Biochemist: The target is UPF0235 protein D1222_01615, from Alphaproteobacteria.

Target sequence: MRLSVRVTPNASADRIEDLTHDADGRPSLKVRVRAVPEKGKANVAVEALLAKALGLPKSAVKVVTGQASRTKGVDIETENGSAAARQIEEWMGDG

Starting antibody Fv: VH: QVQLVQSGAEVKKPGASVKVSCKASGYILTAQPYHWVRQAPGQGLEWMGRILPGFYWIRYAPRLQDRVTMTRDTSTSTVYMELSSLRSEDTAVYYCARLGNHSEESYWGQGTTVTVSS VL: DVVMTQSPLSLPVTLGQPASISCKSSQSLLYYGGYWFLHWFQQRPGQSPRRLIYKGSDRSSGVPDRFSGSGSGTDFTLKISRVEAEDVGVYYCMQSVQKPYTFGQGTRLEIK

Predicted starting complex, target first:
């Protein structure tokens, strides 16, 4: 499944925050990481943070679009009806 | 079986604060959203805000955001709503509810009557 | 704020007959991903509310199939196929597309 995230690198903490919406109403999960934005370090930190929050191995979470952008597409490998899938639905399910 | 048990009725004077508790018995703290909804006597329902207690993510109704504070205690499976600078128009029954947009489950507390009178 | 307008506000119904409640919103309730974030609640006399329908048409746990929700855009309907005595109460629609989440003014269902 694919998750849209809005990333703030160089933050004071690694933290997953509530949604933001763009002008078209598209939801993105706000994510803060301590990592710098360079050489893919922010992307690795985002992957690790989301994997931990979802109880998944790091290999199940990968930034697949927007590698150089604040708004990133993240693929999450999990089965339908899994605990991780239900968690993502609850994260993304409030307007 | 999930049950939401709220704290007892309160009588307050204008300018005071009230803190209502909502204890979730019989389940583990999750990321399920908890809503606070109030109902003035003879009136409809007003949404006050919601919290995802597992992540401490909170949304407040903008009209109330300067006076309402939602917190939680994960060790006791309890969510709280505190309303400050009380006015007579805050006289209402206050409900907590566990509701998700993608979950078939719907759990409501019994309600807490808050009366604000001078 | 999204304004939710219910009609009728008072609904006397004969036992065993169908009932229908309309809810209109001041803007589309379509959420990203194709979901209608419109929900229906019932409040029996002296009781806490309970949710009947979520996402426009999905029944909450324990809700009888005589309750159904339909609609799209700004126009939504709650139907009760055969009204029973226990259906007496006030019915509210609510949107959760944007803050603040807002309720309709309520429809009082009574047995005549």

Structural biologist: All the structures and outcomes here are computed predictions, not laboratory measurements.

Biochemist: Numbering each chain sequentially, take light-chain Y31V/Y32W. Tyr31 hydrogen-bonds to the target's His21 and Asp94 backbone and touches Gly95, while Tyr32 rests on Arg26 and Pro27. How does binding shift, if at all?

Structural biologist: Predicted binding shifts sharply downward from the start, which remains our reference. No reliable bound structure emerges. Valine lacks tyrosine's reach and hydroxyl, which may matter, but the bulkier tryptophan could also contribute.

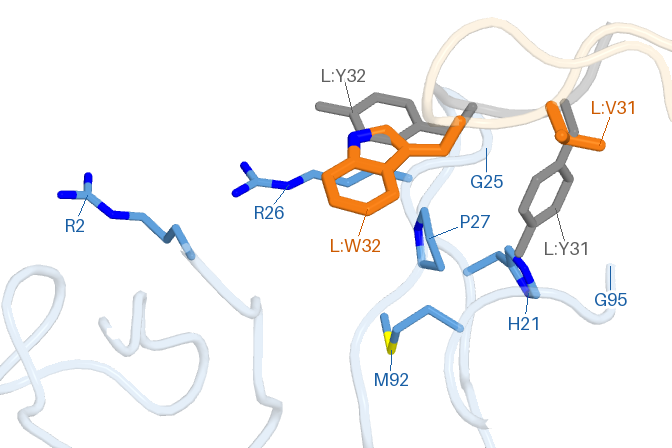
Light-chain Y31V/Y32W near target His21, Arg26, Pro27 and Gly95, with old side chains gray, new ones orange and target residues blue. Here and below, any dashes link polar atoms that lie close in one sampled model; only those that persist from model to model count as bonds in the text.

Biochemist: Consider heavy-chain W57D with light-chain Y32F. Trp57 lies against target Ile16, Glu17, Asp18, Leu29 and Trp91, bonding to the Ile16 backbone; Tyr32 meets Arg26 and Pro27. Is this mutant a downgrade?

Structural biologist: Yes, a large predicted downgrade, with no dependable placement. Aspartate probably strips cover from a hydrophobic patch while bringing negative charge near two target acids. The tyrosine mutation's share is unknown.

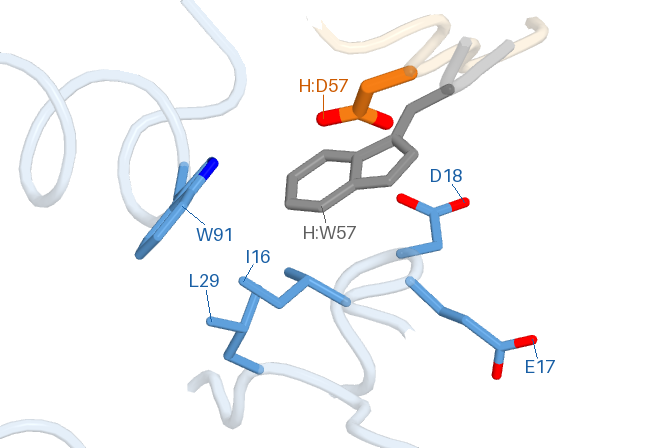
Heavy-chain W57D with target Ile16, Glu17, Asp18, Leu29 and Trp91.

Biochemist: Heavy-chain Asn101 hydrogen-bonds to the target's Asp94 and Gly93 backbone. Characterise the outcome of N101G.

Structural biologist: Severely impaired binding is predicted, and the complex is uncertain. Glycine removes the side chain and may also loosen CDR-H3 where it meets the target's C-terminal tail.

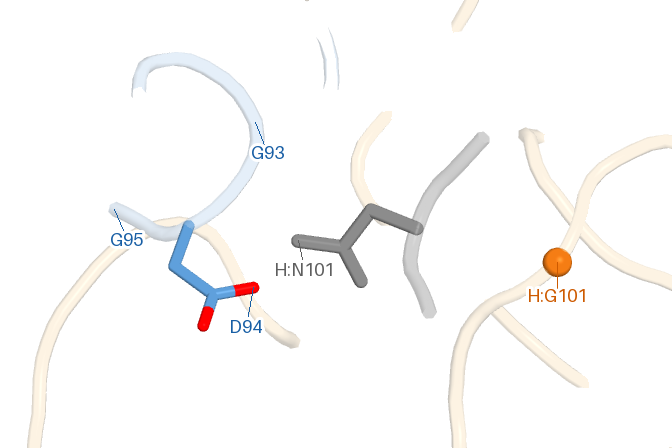
Heavy-chain N101G beside target Gly93, Asp94 and Gly95.

Biochemist: Heavy-chain A31G/W57D replaces that same tryptophan, plus an alanine that grazes target Gln87 and Glu90. Which way does binding move?

Structural biologist: Far downward in the prediction, without a trustworthy pose. Both mutants containing W57D fare badly, which points to that mutation, although neither isolates it.

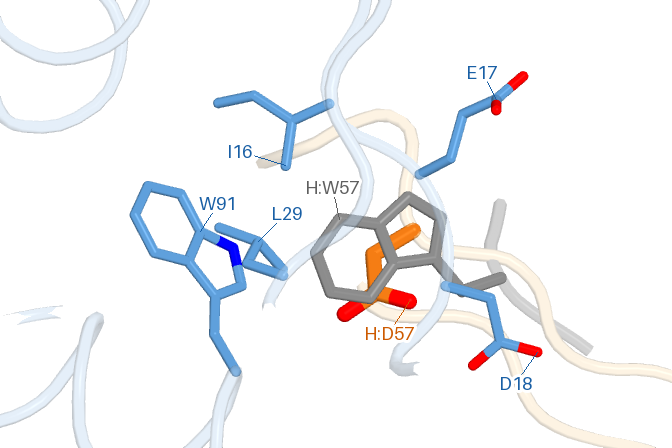
Heavy-chain W57D among target Ile16, Asp18, Leu29 and Trp91.

Biochemist: Light-chain F37L changes a framework residue lying against target Gly93 and Asp94. Should it count as a downgrade?

Structural biologist: No, a predicted upgrade, and it becomes the reference. Leucine keeps the Asp94 contact. Heavy-chain Phe55 trades target Gln87 for Ile16 and Ala53, and heavy-chain Ala31 picks up Gln87. However, heavy-chain Arg50 loses its salt bridge to Asp18, and Trp57 its bond to Ile16. A smaller side chain may let the interface resettle, but these exchanges don't clearly explain the gain.

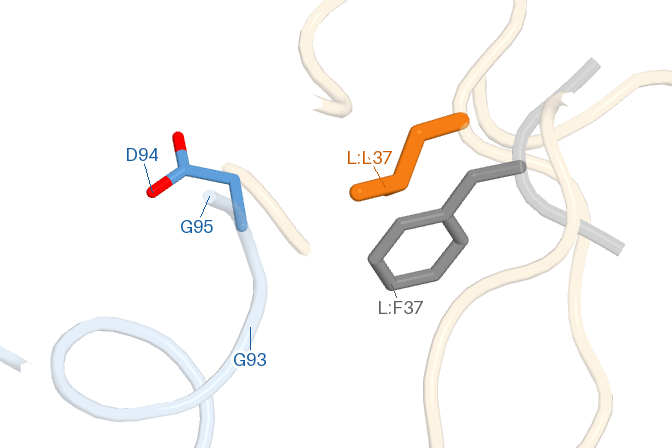
Light-chain F37L beside target Gly93, Asp94 and Gly95.

Biochemist: Heavy-chain Phe55 now touches target Ile16, Ala53 and Trp91, and light-chain Tyr35 bonds to the Gly93 backbone. How would you describe F55S with Y35R?

Structural biologist: Greatly impaired binding, as modelled, with no credible arrangement to inspect. Serine is probably too small and polar for that hydrophobic patch, and arginine may not replace a ring lying against backbone. Either could be responsible.

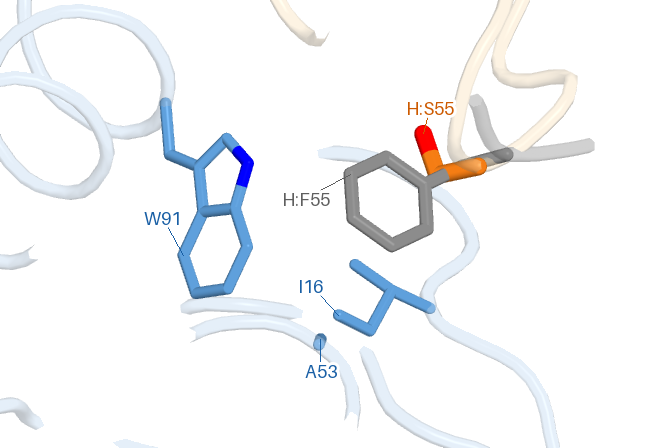
Heavy-chain F55S with target Ile16, Ala53 and Trp91.

Biochemist: Now heavy-chain N101M with light-chain D58N. In the reference, Asn101 hydrogen-bonds to target Asp94 and, through its backbone, Glu90. Asp58, in the framework, has no consistent target contact. Does binding shift?

Structural biologist: It is predicted to shift upward, and both mutations enter the reference. Methionine keeps the backbone bond and still lies against Asp94, without hydrogen-bonding to it. Light-chain Tyr101 gains a bond to the Gly95 backbone, heavy-chain Pro33 replaces Gln32 against Glu90, and heavy-chain Trp57 loses bonds to Glu17 and Asp18. Given the glycine result, filling space at 101 may matter more than polarity. But D58N could also help, by removing negative charge from a binder facing an acidic site.

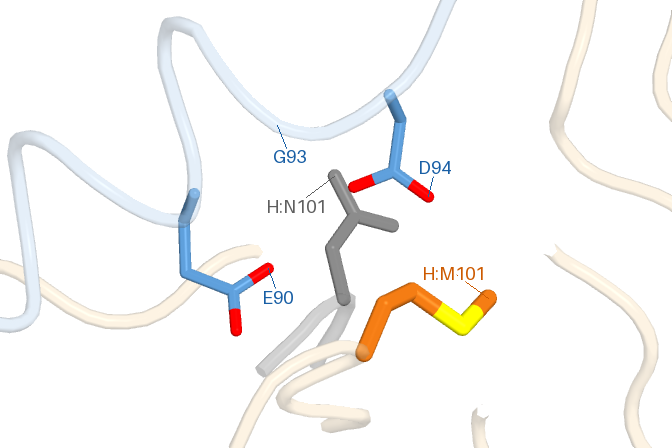
Heavy-chain N101M near target Glu90, Gly93 and Asp94.

Biochemist: Is heavy-chain S103A with light-chain Y31L a step down? Ser103 only brushes target Glu90. Tyr31 lies along Met92 through Gly95, bonding to His21 and the Met92 and Asp94 backbones.

Structural biologist: Yes, a long predicted step down, leaving the binding geometry unresolved. I suspect Y31L more, since leucine's side chain cannot hydrogen-bond and the serine is peripheral.

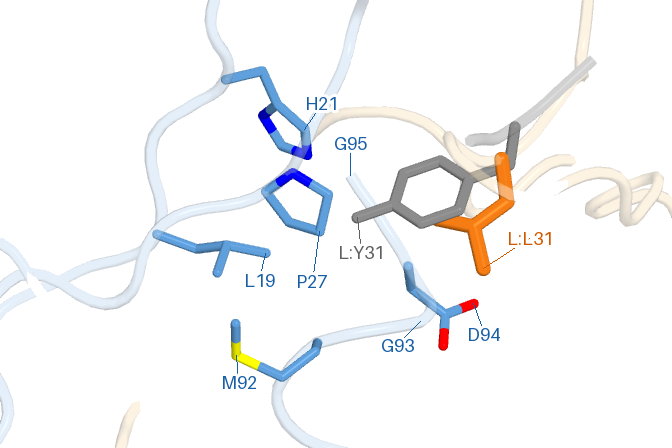
Light-chain Y31L with target His21 and Met92 through Gly95.

Biochemist: Heavy-chain Gly100 scarcely reaches target Glu90, and light-chain Lys99 scarcely reaches Gly95. Characterise G100K together with K99D.

Structural biologist: Strongly impaired predicted binding, with no settled pose. Lysine might strain CDR-H3, or the new aspartate might repel the acidic tail. Such marginal contacts don't tell us which.

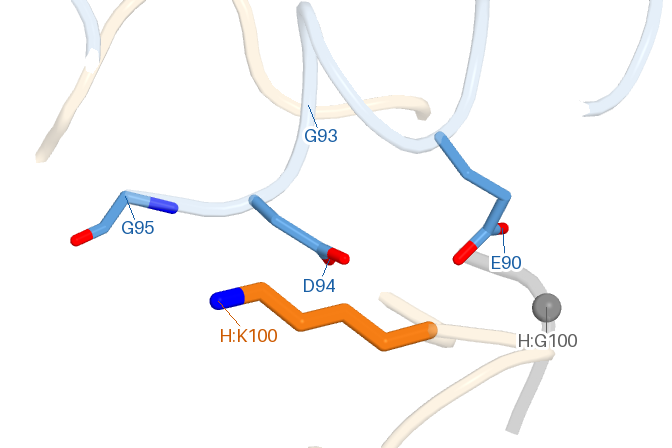
Heavy-chain G100K near target Glu90, Gly93, Asp94 and Gly95.

Biochemist: In heavy-chain L52Y/G100R, the old residues just skim target Trp91 and Glu90, respectively. How does binding shift, if at all?

Structural biologist: Predicted binding doesn't shift appreciably, so the reference stays. Tyr52 contacts Glu90 and Trp91 and bonds to the Glu90 backbone, while Arg100 leans on Glu90. Among other rearrangements, heavy-chain Met101 and His102 lose their backbone bonds to Glu90, so gains and losses may cancel. Position 100 can apparently hold a long, positive side chain, which casts more suspicion on light-chain K99D in the previous mutant.

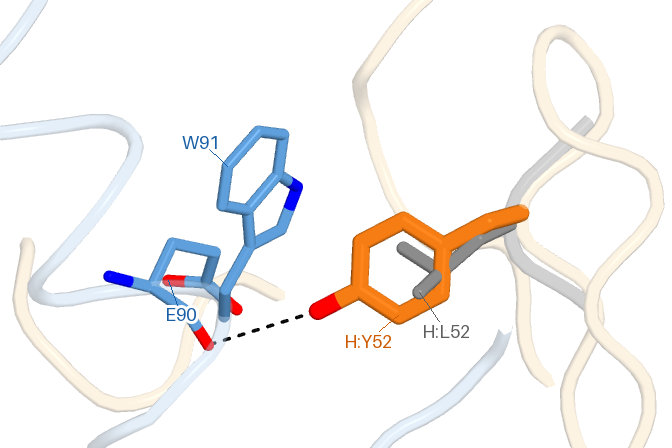
Heavy-chain L52Y beside target Glu90 and Trp91.

Biochemist: Take heavy-chain H102F with light-chain Y32F. His102 touches target Glu89 and hydrogen-bonds with Glu90, Gly93 and Asp94; Tyr32 covers Gly25, Arg26 and Pro27. Is that a downgrade?

Structural biologist: Yes, a major computed downgrade, and the antibody can't be placed reliably. Both mutations keep a ring but remove its polar atoms. That probably costs more at His102, since Tyr32 makes no hydrogen bond to the target.

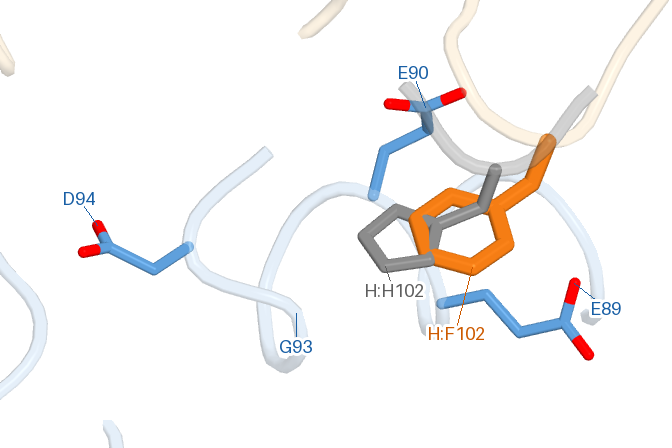
Heavy-chain H102F with target Glu89, Glu90, Gly93 and Asp94.

Biochemist: What is the outcome of light-chain Y31D alone, replacing the tyrosine between target His21 and the tail?

Structural biologist: Binding is expected to be badly impaired, and no convincing complex forms in the prediction. Aspartate is probably too short to span those contacts, and it brings negative charge toward Asp94.

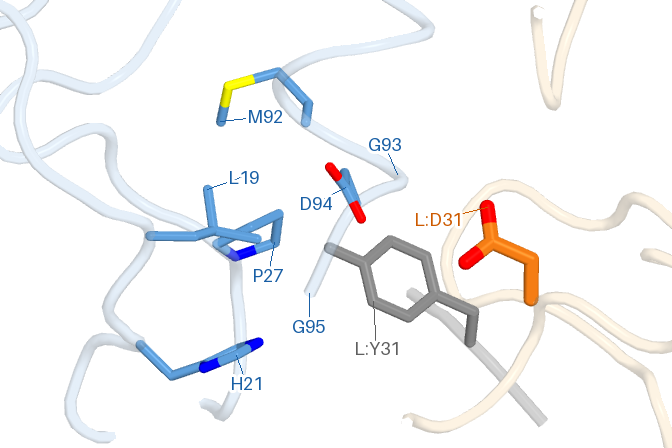
Light-chain Y31D near target His21, Met92, Asp94 and Gly95.

Biochemist: Light-chain Y31R puts the opposite charge between His21 and the tail. Where does binding go?

Structural biologist: Steeply downward in the prediction, again with no clear pose. With both charges disfavored, the site seems to need tyrosine's flat ring and hydroxyl more than an electrostatic partner.

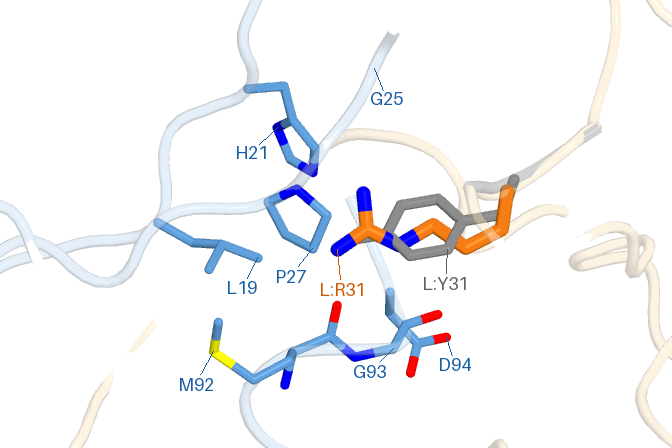
Light-chain Y31R near target His21, Pro27, Met92 and Asp94.

Biochemist: Is heavy-chain H102F a downgrade by itself? That histidine contacts Glu89, Glu90, Gly93 and Asp94, where the target's helix ends.

Structural biologist: Yes, a large predicted one, even with light-chain Tyr32 intact. Phenylalanine keeps the backbone bond to Glu90 and touches Gly93, but loses the hydrogen bonds to Gly93 and Asp94. Heavy-chain Arg59 and light-chain Tyr31 also lose bonds to the tail. New salt bridges from heavy-chain Arg50 and light-chain Lys99 to Asp94 don't compensate. Histidine's polar ring likely suits this helix end better.

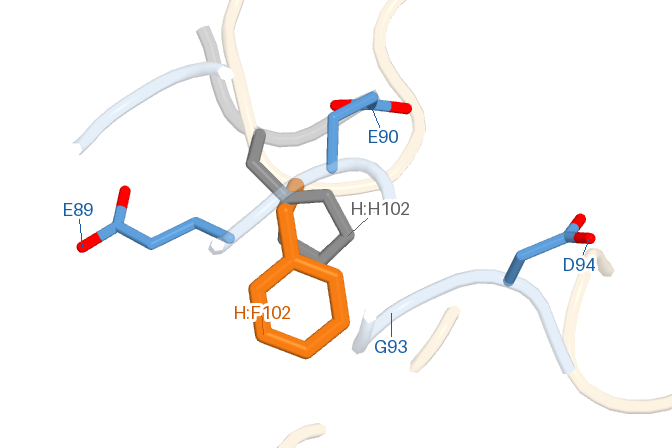
Heavy-chain H102F beside target Glu89, Glu90, Gly93 and Asp94.

Biochemist: Characterise heavy-chain F55M with light-chain L37N. In the reference, Phe55 rests only on target Ala53, and Leu37 on Asp94.

Structural biologist: Improved binding is predicted, making this the reference. Met55 lies against Ile16 and Trp91, while Asn37 hydrogen-bonds to Asp94 and the Gly93 backbone. Heavy-chain Pro33 leaves Glu90, and light-chain Tyr32 leaves Gly25. Flexible methionine may fit the hydrophobic patch better, and an amide plausibly suits the polar tail, but their contributions can't be separated.

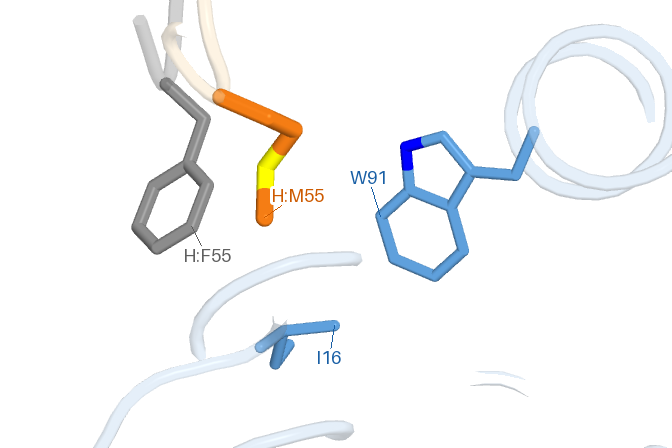
Heavy-chain F55M with target Ile16 and Trp91.

Biochemist: Consider heavy-chain W57E with light-chain Y31N. Trp57 still covers the patch around target Ile16, and Tyr31 still joins His21 to the tail. How does binding respond?

Structural biologist: Predicted binding falls far below the reference, with no dependable structure. Glutamate probably suits the patch no better than aspartate, and asparagine can hydrogen-bond but lacks tyrosine's broad surface.

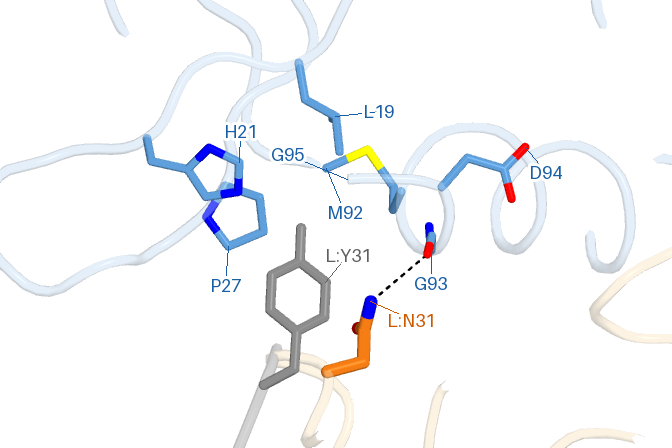
Light-chain Y31N near target His21, Gly93, Asp94 and Gly95.

Biochemist: Which design ranks highest overall?

Structural biologist: The one carrying heavy-chain F55M/N101M and light-chain F37N/D58N relative to the start. Its predicted binding is far better, and its interface is modelled with confidence.

Its sequence: VH: QVQLVQSGAEVKKPGASVKVSCKASGYILTAQPYHWVRQAPGQGLEWMGRILPGMYWIRYAPRLQDRVTMTRDTSTSTVYMELSSLRSEDTAVYYCARLGMHSEESYWGQGTTVTVSS VL: DVVMTQSPLSLPVTLGQPASISCKSSQSLLYYGGYWNLHWFQQRPGQSPRRLIYKGSNRSSGVPDRFSGSGSGTDFTLKISRVEAEDVGVYYCMQSVQKPYTFGQGTRLEIK

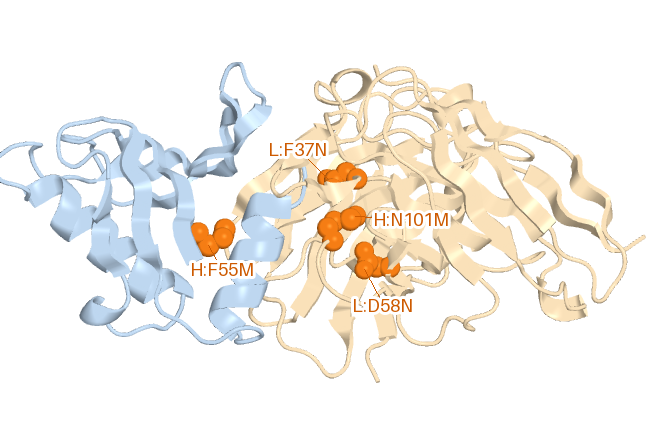
The final complex, with the target pale blue, the binder pale orange and side chains that differ from the start as orange spheres.

Biochemist: What does this target want from a binder?

Structural biologist: The predictions favor a hydrogen-bonding cradle for its Gly93, Asp94 and Gly95. On the light chain, that means tyrosine at 31, which also holds target His21, and something smaller than phenylalanine at 37, with asparagine in the best design. Light-chain Ser96 and Tyr101 and heavy-chain Arg59 bond to the tail too, and Arg59 forms a salt bridge with target Asp18, though no mutant tests those three.

Where the target's helix ends, they favor heavy-chain histidine at 102 and a substantial side chain, such as methionine, at 101. Over the hydrophobic patch around target Ile16 and Trp91, they favor heavy-chain tryptophan at 57 and a nonpolar residue at 55.

The clearest things to avoid are aspartate or arginine at light-chain 31, glycine at heavy-chain 101 and phenylalanine at heavy-chain 102. Paired mutations also argue, less directly, against acids at heavy-chain 57 or light-chain 99, serine at heavy-chain 55, and smaller neutral residues at light-chain 31.